# Nanobody substitutions against an alphaproteobacterial endonuclease domain-containing protein

Target sequence: MYEFAKAMRNDPTDAEYRLWYHLSNRQLLNHKFRRQHPIPPYIVDFCCIEKKIIIELDGGQHAEDGHAIYDKKRDEFLKNAGYDVIRFWNQEVMKNIDSVIETILYKLEHKY

Starting nanobody, numbered sequentially along the chain: EVQLVESGGGLVQAGGSLRLSCVASGITSPLISMAWYRQPPGNERDWVATIAISLSKLADSVKGRFTVSRDNAKNTLYLQMNSLEPEDTATYYCWDKVNQIWGQGTLVTVSS

All structures and changes in binding described here came from computation, not from experiment.

Variant 1. Ala52His ranked far worse than the starting design. The nanobody's Ala52, in CDR2, had only grazed target Ser99 and Glu102, and with histidine there the model found no reliable binding arrangement. An imidazole ring was probably too large for the space beside this target helix.

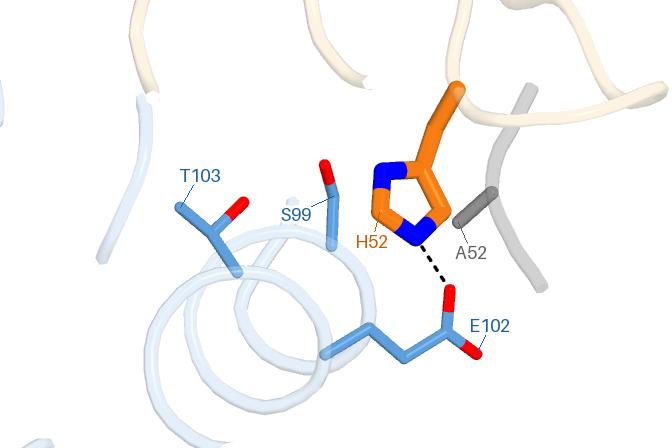
Ala52His near target Ser99, Glu102 and Thr103, with the old side chain gray, the new one orange and target residues blue. Here and below, any dashes link polar atoms that lie close in one sampled model; the discussion ignores those that don't recur across predictions.

Variant 2. Ser54Asn + Gln100Glu was predicted to weaken binding greatly. Ser54 in CDR2 had hydrogen-bonded to target Glu102 through both backbone and side chain, while Gln100 in CDR3 had rested on target Ile86 and Arg87 and bonded to the Arg87 backbone. Asparagine has a longer reach than serine, and glutamate lacks glutamine's hydrogen-bond donor. Either could have mattered, but the complex was too uncertain to tell.

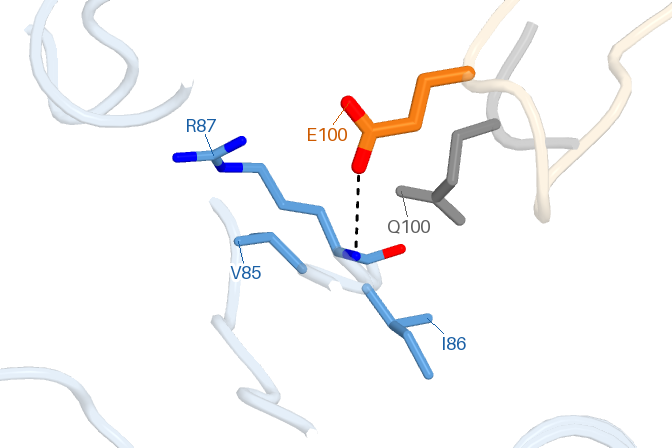
Gln100Glu beside target Val85, Ile86 and Arg87.

Variant 3. With Ser54Ile + Leu55Met, the nanobody was much less likely to bind, by the model. Isoleucine removed the hydroxyl that had engaged target Glu102, and methionine replaced a CDR2 leucine lying against target Asp98, Ser99 and Glu102. No dependable complex emerged. A hydrocarbon is a poor partner for a carboxylate, though the two substitutions were not separated.

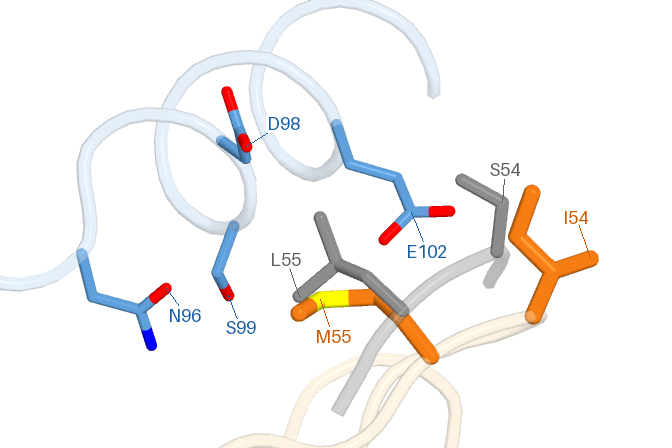
Ser54Ile + Leu55Met with target Asn96, Asp98, Ser99 and Glu102.

Variant 4. Pro30Ile + Leu55Gly ranked better and became the incumbent, the best design so far. Position 30 in CDR1 had no persistent target contact as either residue. Gly55 gave up the leucine's packing on target Asp98, Ser99 and Glu102, and the nanobody's Ile53 lost its packing and backbone hydrogen bond with Glu102. These losses did not explain the gain. Greater loop freedom, or removal of a nonpolar group from an acidic patch, may have helped, but neither substitution could be credited alone.

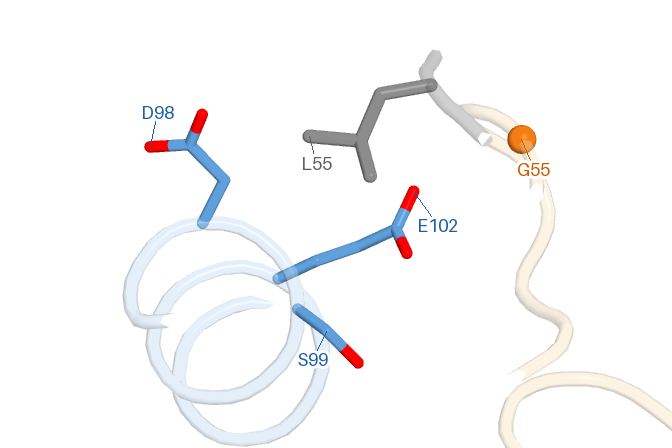
Leu55Gly opposite target Asp98, Ser99 and Glu102.

Variant 5. Lys97Leu was predicted to impair binding relative to the new incumbent. Lys97 in CDR3 had packed against target Phe88 and Glu92, formed a salt bridge with Glu92 and hydrogen-bonded to target Ser99. Leucine kept the packing but lost both polar interactions, suggesting that the lysine's charged tip was valuable. The nanobody's Ile53 regained its backbone bond to target Glu102, which evidently did not compensate.

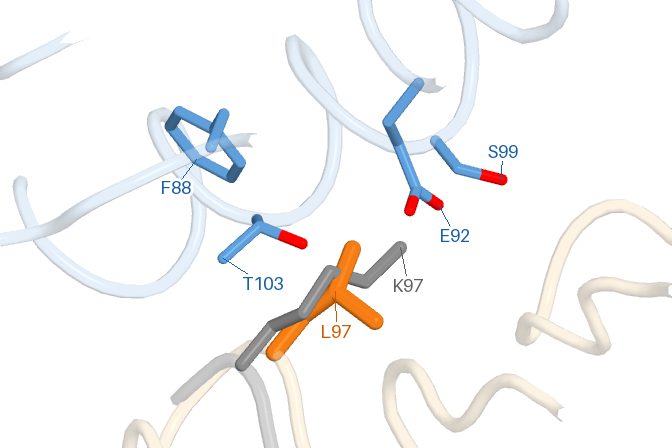
Lys97Leu among target Phe88, Glu92, Ser99 and Thr103.

Variant 6. Ser33Val ranked far below the incumbent. Ser33 in CDR1 had hydrogen-bonded to target Thr103, and with valine the model could not place the nanobody with confidence. The substitution both removed a hydroxyl and added a branch close to the backbone, so lost bonding and crowding were each plausible causes.

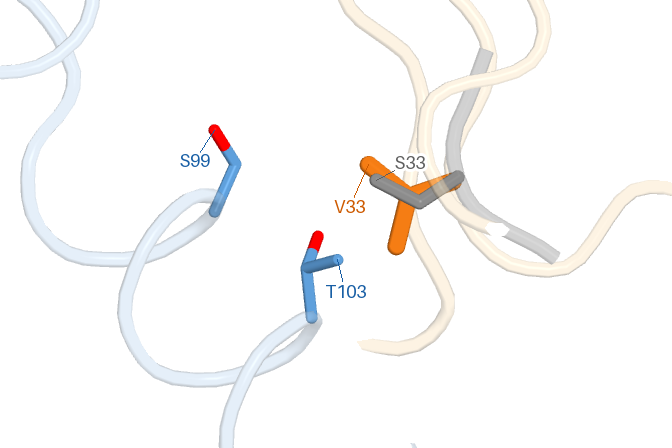
Ser33Val next to target Ser99 and Thr103.

Variant 7. Ser33Leu + Ser54His ranked worse. Two small hydroxyl side chains, which had bonded to target Thr103 and Glu102 respectively, gave way to bulkier groups, and the binding arrangement became uncertain. Both serines had faced the same helix, which may have offered little room, but their separate contributions were unresolved.

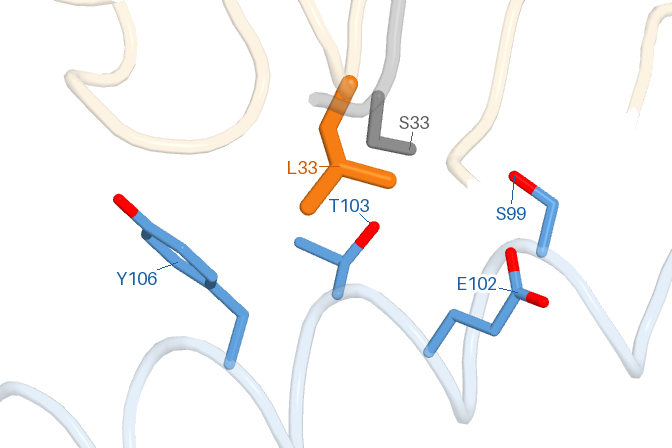
Ser33Leu with target Ser99, Glu102, Thr103 and Tyr106.

Variant 8. Gln100Trp was predicted to weaken binding severely. The glutamine had lain along the target strand at Ile86 and Arg87, bonding to its backbone, whereas tryptophan yielded no credible complex. Because this substitution stood alone, it suggested that a large, rigid ring could not stand in for a slender, flexible amide here.

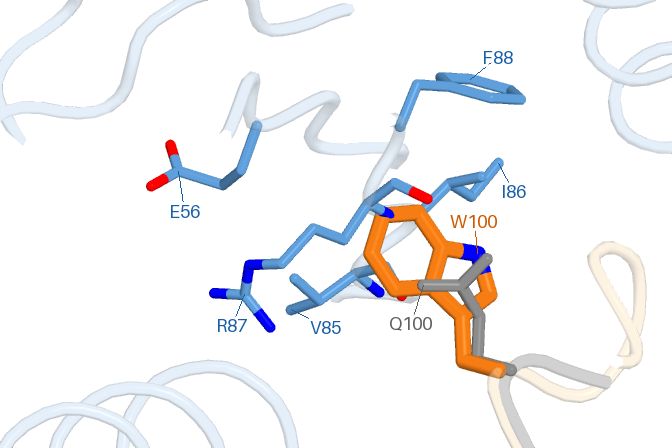
Gln100Trp laid onto the earlier design's pose, with target Val85, Ile86, Arg87 and Phe88.

Variant 9. The model made Ile32Ser + Gln100Arg much less likely to bind and gave it no reliable placement. Ile32 in CDR1 had packed on the ring of target Tyr106, and serine offered little nonpolar surface in its place. Arginine could still donate hydrogen bonds, but it was longer than glutamine and brought positive charge toward target Arg87. Either change could have been responsible.

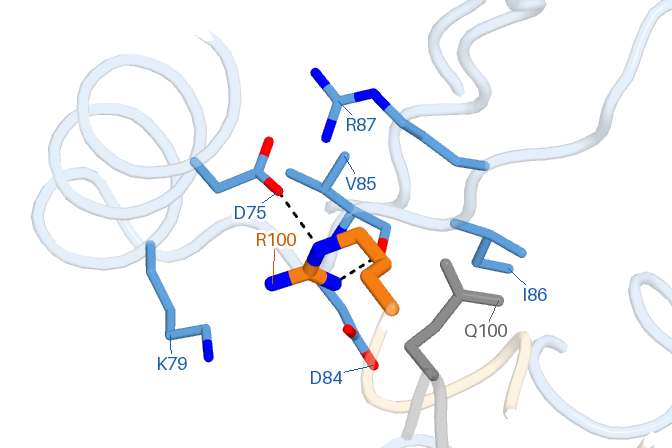
Gln100Arg near target Asp84, Val85, Ile86 and Arg87.

Variant 10. Ala52Gly + Lys57Trp ranked about level with the incumbent, which was retained. Gly52 only brushed target Glu102. In CDR2, Lys57 had bonded to the backbone of target Lys95 and packed on Asn96; tryptophan lost the bond, kept the Asn96 contact and reached target Ser99. The nanobody's Ile53 also gained packing on target Glu102 and Tyr106 and a backbone bond to Glu102. The gains and losses may simply have balanced.

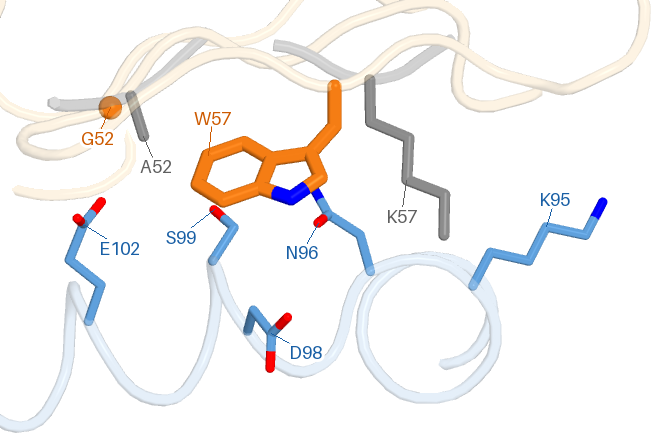
Ala52Gly + Lys57Trp with target Lys95, Asn96, Ser99 and Glu102.

Variant 11. Ser33Val + Lys97Pro was predicted to impair binding. Val33 lost the hydrogen bond to target Thr103, and Pro97 lost the salt bridge to target Glu92 and the bond to Ser99, leaving both with only glancing contacts. Nearby nanobody residues shifted partners: Tyr37 packed on target Glu92, Trp95 bonded to it, and Thr50 traded its bond to Glu92 for packing on target Asn96. The penalty was smaller than for Ser33Val alone, so the effects did not appear to be additive.

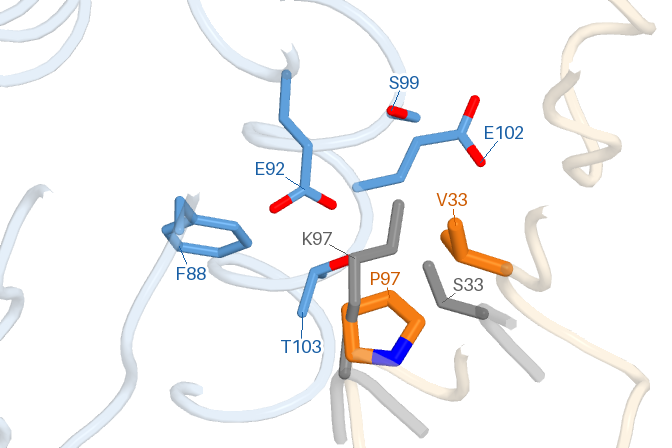
Ser33Val + Lys97Pro with target Phe88, Glu92, Ser99, Glu102 and Thr103.

Variant 12. Ile30Gly was predicted to strengthen binding and was carried forward as the incumbent. Neither residue held a steady contact with the target, although the nanobody's Ile53 recovered its backbone bond to target Glu102. That bond had also returned in variants 5 and 10 without a gain, so it was an incomplete explanation. Glycine may have acted indirectly, by letting CDR1 settle more easily.

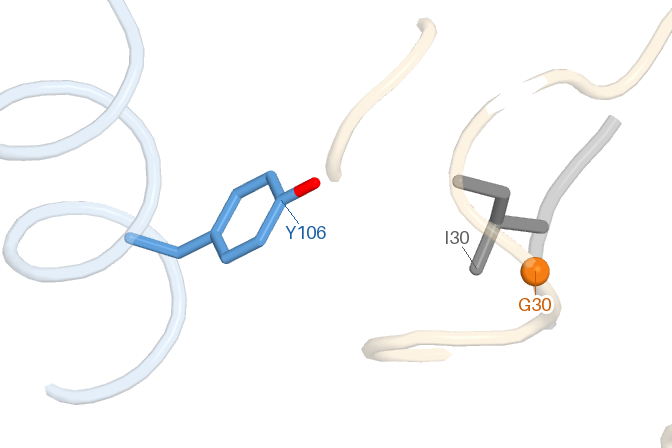
Ile30Gly, shown with target Tyr106.

Variant 13. Ser33Val, now on the Gly30 background, ranked far worse. This time a complex could be examined: valine sat at the margins of target Ser99, Glu102 and Thr103, without the serine's hydrogen bond to Thr103. The nanobody's Lys97 also moved its packing from target Phe88 to Thr103. Losing the hydroxyl thus appeared costly, and the change seemed to disturb CDR3 as well.

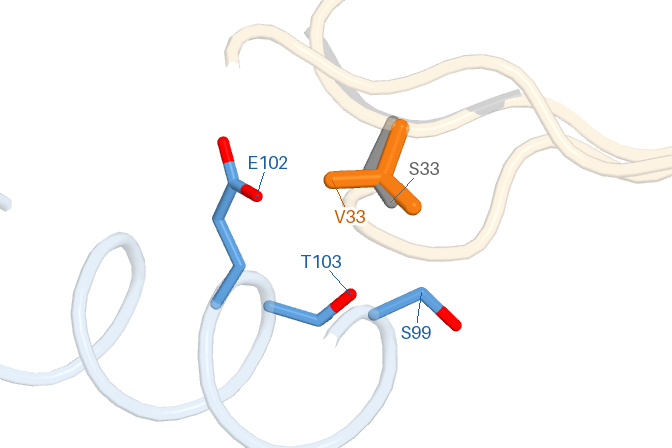
Ser33Val against target Ser99, Glu102 and Thr103.

Variant 14. Ser33Ala + Gln100His was much less likely to bind, by the model, and produced no trustworthy complex. Alanine removed the hydroxyl that had bonded to target Thr103, without adding bulk. Histidine put a shorter, stiffer side chain where glutamine had reached the backbone of target Arg87. With two polar contacts altered together, the loss could not be assigned to one.

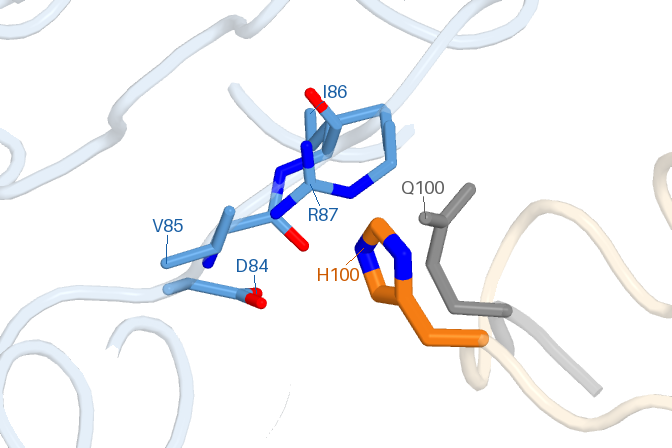
Gln100His beside target Asp84, Val85, Ile86 and Arg87.

Variant 15. Lys97Leu ranked worse than the Gly30 incumbent. As in variant 5, leucine preserved packing on target Phe88 and Glu92 but gave up the Glu92 salt bridge and the Ser99 hydrogen bond. Elsewhere in the nanobody, Ala52 gained packing on target Ser99 and Trp47 lost it on target Asn96. The same result on two backgrounds supported a preference for the lysine's amino group.

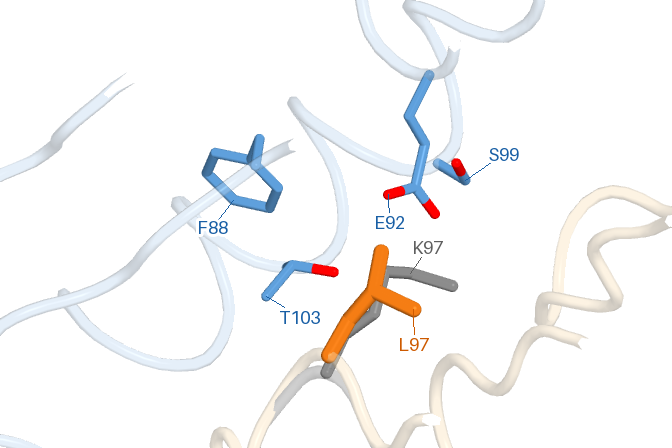
Lys97Leu with target Phe88, Glu92, Ser99 and Thr103.

Variant 16. Thr50Ser was predicted to improve binding and became the incumbent. Thr50 in CDR2 had been in only marginal contact with target Glu92, Asn96 and Ser99. Serine hydrogen-bonded to Glu92, and the nanobody's Ser33 added packing on target Thr103. Threonine had made the Glu92 bond in an earlier incumbent, so dropping its methyl group probably made it easier for the hydroxyl to hold that position.

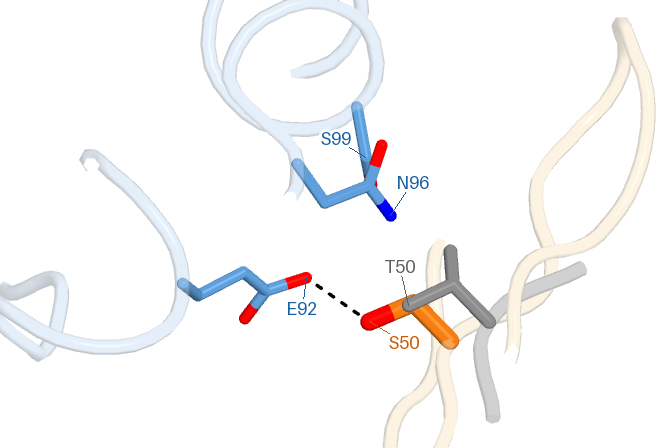
Thr50Ser facing target Glu92, Asn96 and Ser99.

Variant 17. Ile32Leu + Gln100Phe ranked far below the new incumbent, with no well-defined complex. Leucine kept the nonpolar character of the residue that had packed on target Tyr106, but changed its branching. Phenylalanine could not supply the side-chain hydrogen bond to the target Arg87 backbone. Given the result with tryptophan, position 100 was the likelier cause, although this pair did not establish that.

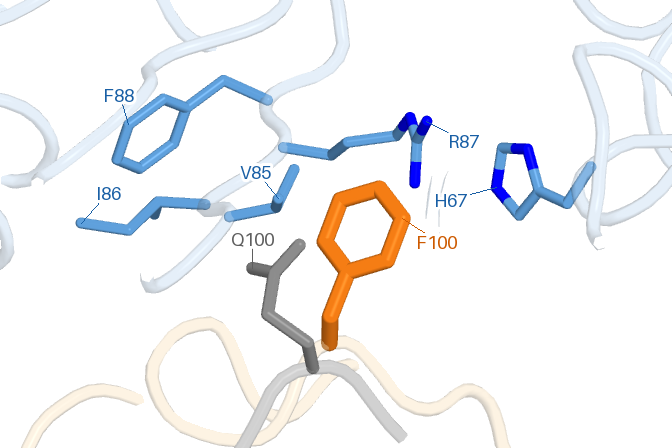
Gln100Phe near target Val85, Ile86, Arg87 and Phe88.

Variant 18. Ser33Ala + Val98Leu was predicted to impair binding greatly. Val98 in CDR3 had packed on target Tyr106 and made a backbone hydrogen bond to target Lys107; leucine kept both and extended its packing to Thr103 and Lys107. Ala33 lost the hydrogen bond to target Thr103 and hardly touched it. The missing hydroxyl fitted the earlier results at position 33, though strain from the larger leucine could not be excluded.

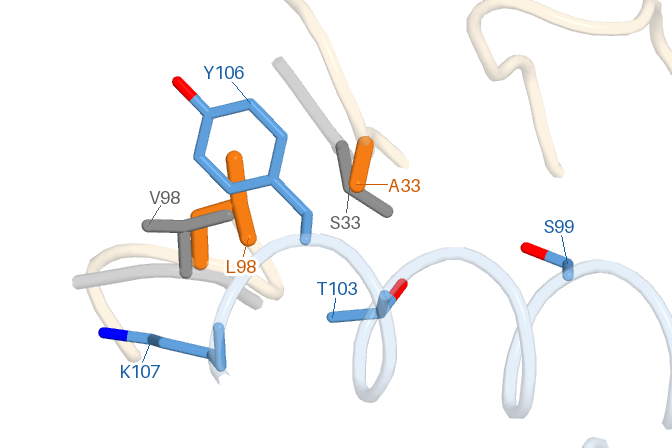
Ser33Ala + Val98Leu with target Ser99, Thr103, Tyr106 and Lys107.

Variant 19. Val98Asp + Gln100Asp ranked far worse, and the model settled on no convincing arrangement. One carboxylate replaced the nonpolar partner of target Tyr106, and the other replaced the amide that had reached the target Arg87 backbone. Although target Lys107 and Arg87 were positively charged, opposite charge apparently did not make up for the packing and hydrogen bonding these CDR3 positions had provided.

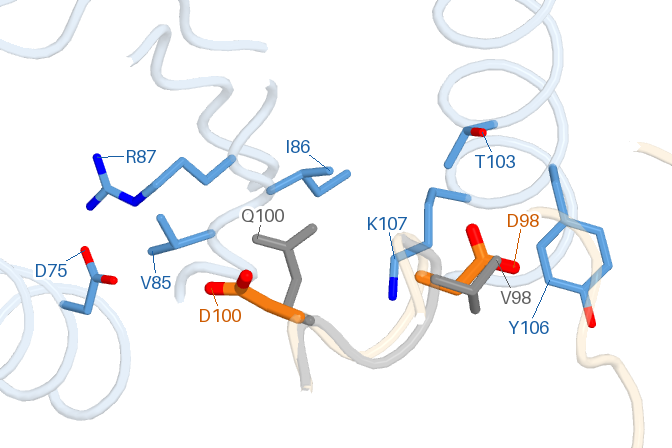
Val98Asp + Gln100Asp laid onto the earlier design's pose, with target Ile86, Arg87, Tyr106 and Lys107.

The best design overall was variant 16, which differed from the start by Pro30Gly + Thr50Ser + Leu55Gly. It ranked far better than the starting nanobody, and its predicted interface was moderately confident.

Final sequence: EVQLVESGGGLVQAGGSLRLSCVASGITSGLISMAWYRQPPGNERDWVASIAISGSKLADSVKGRFTVSRDNAKNTLYLQMNSLEPEDTATYYCWDKVNQIWGQGTLVTVSS

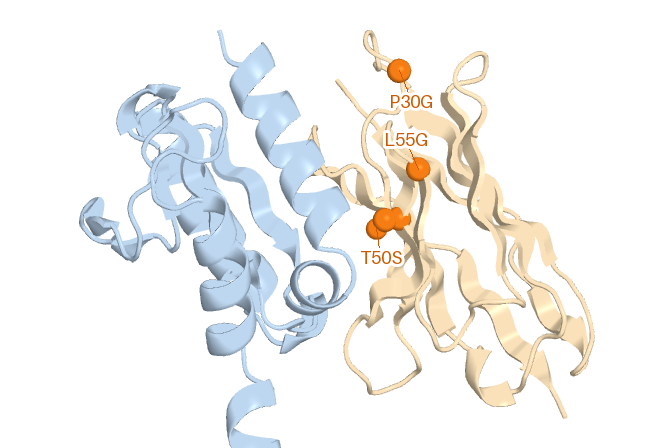
The whole final complex, with the target pale blue, the nanobody pale orange and side chains that differ from the start as orange spheres.

Against this target, the predictions favored precise polar contacts over added bulk. The best-supported choices in the nanobody were serine at 33 for target Thr103, serine at 50 for target Glu92, lysine at 97 to link target Glu92 and Ser99, and glutamine at 100 along the target's Ile86 and Arg87. Every variant that replaced Ser33, Lys97 or Gln100 ranked lower. Ser54, bonded to target Glu102, and the nonpolar Ile32 and Val98, resting on target Tyr106, also appeared worth keeping, although they were changed only in pairs.

The framework supplied further modelled contacts that no variant tested. The nanobody's Tyr37 and Trp102 packed on target Trp89, and its Arg45, Asp46 and Trp47 hydrogen-bonded to target Gln91.

The predictions also favored a small residue at nanobody position 52 and glycine at 30, with Gly55 accepted as part of a pair. They argued against rings at 52 or 100, nonpolar replacements at 33 or 97, and aspartates placed together at 98 and 100.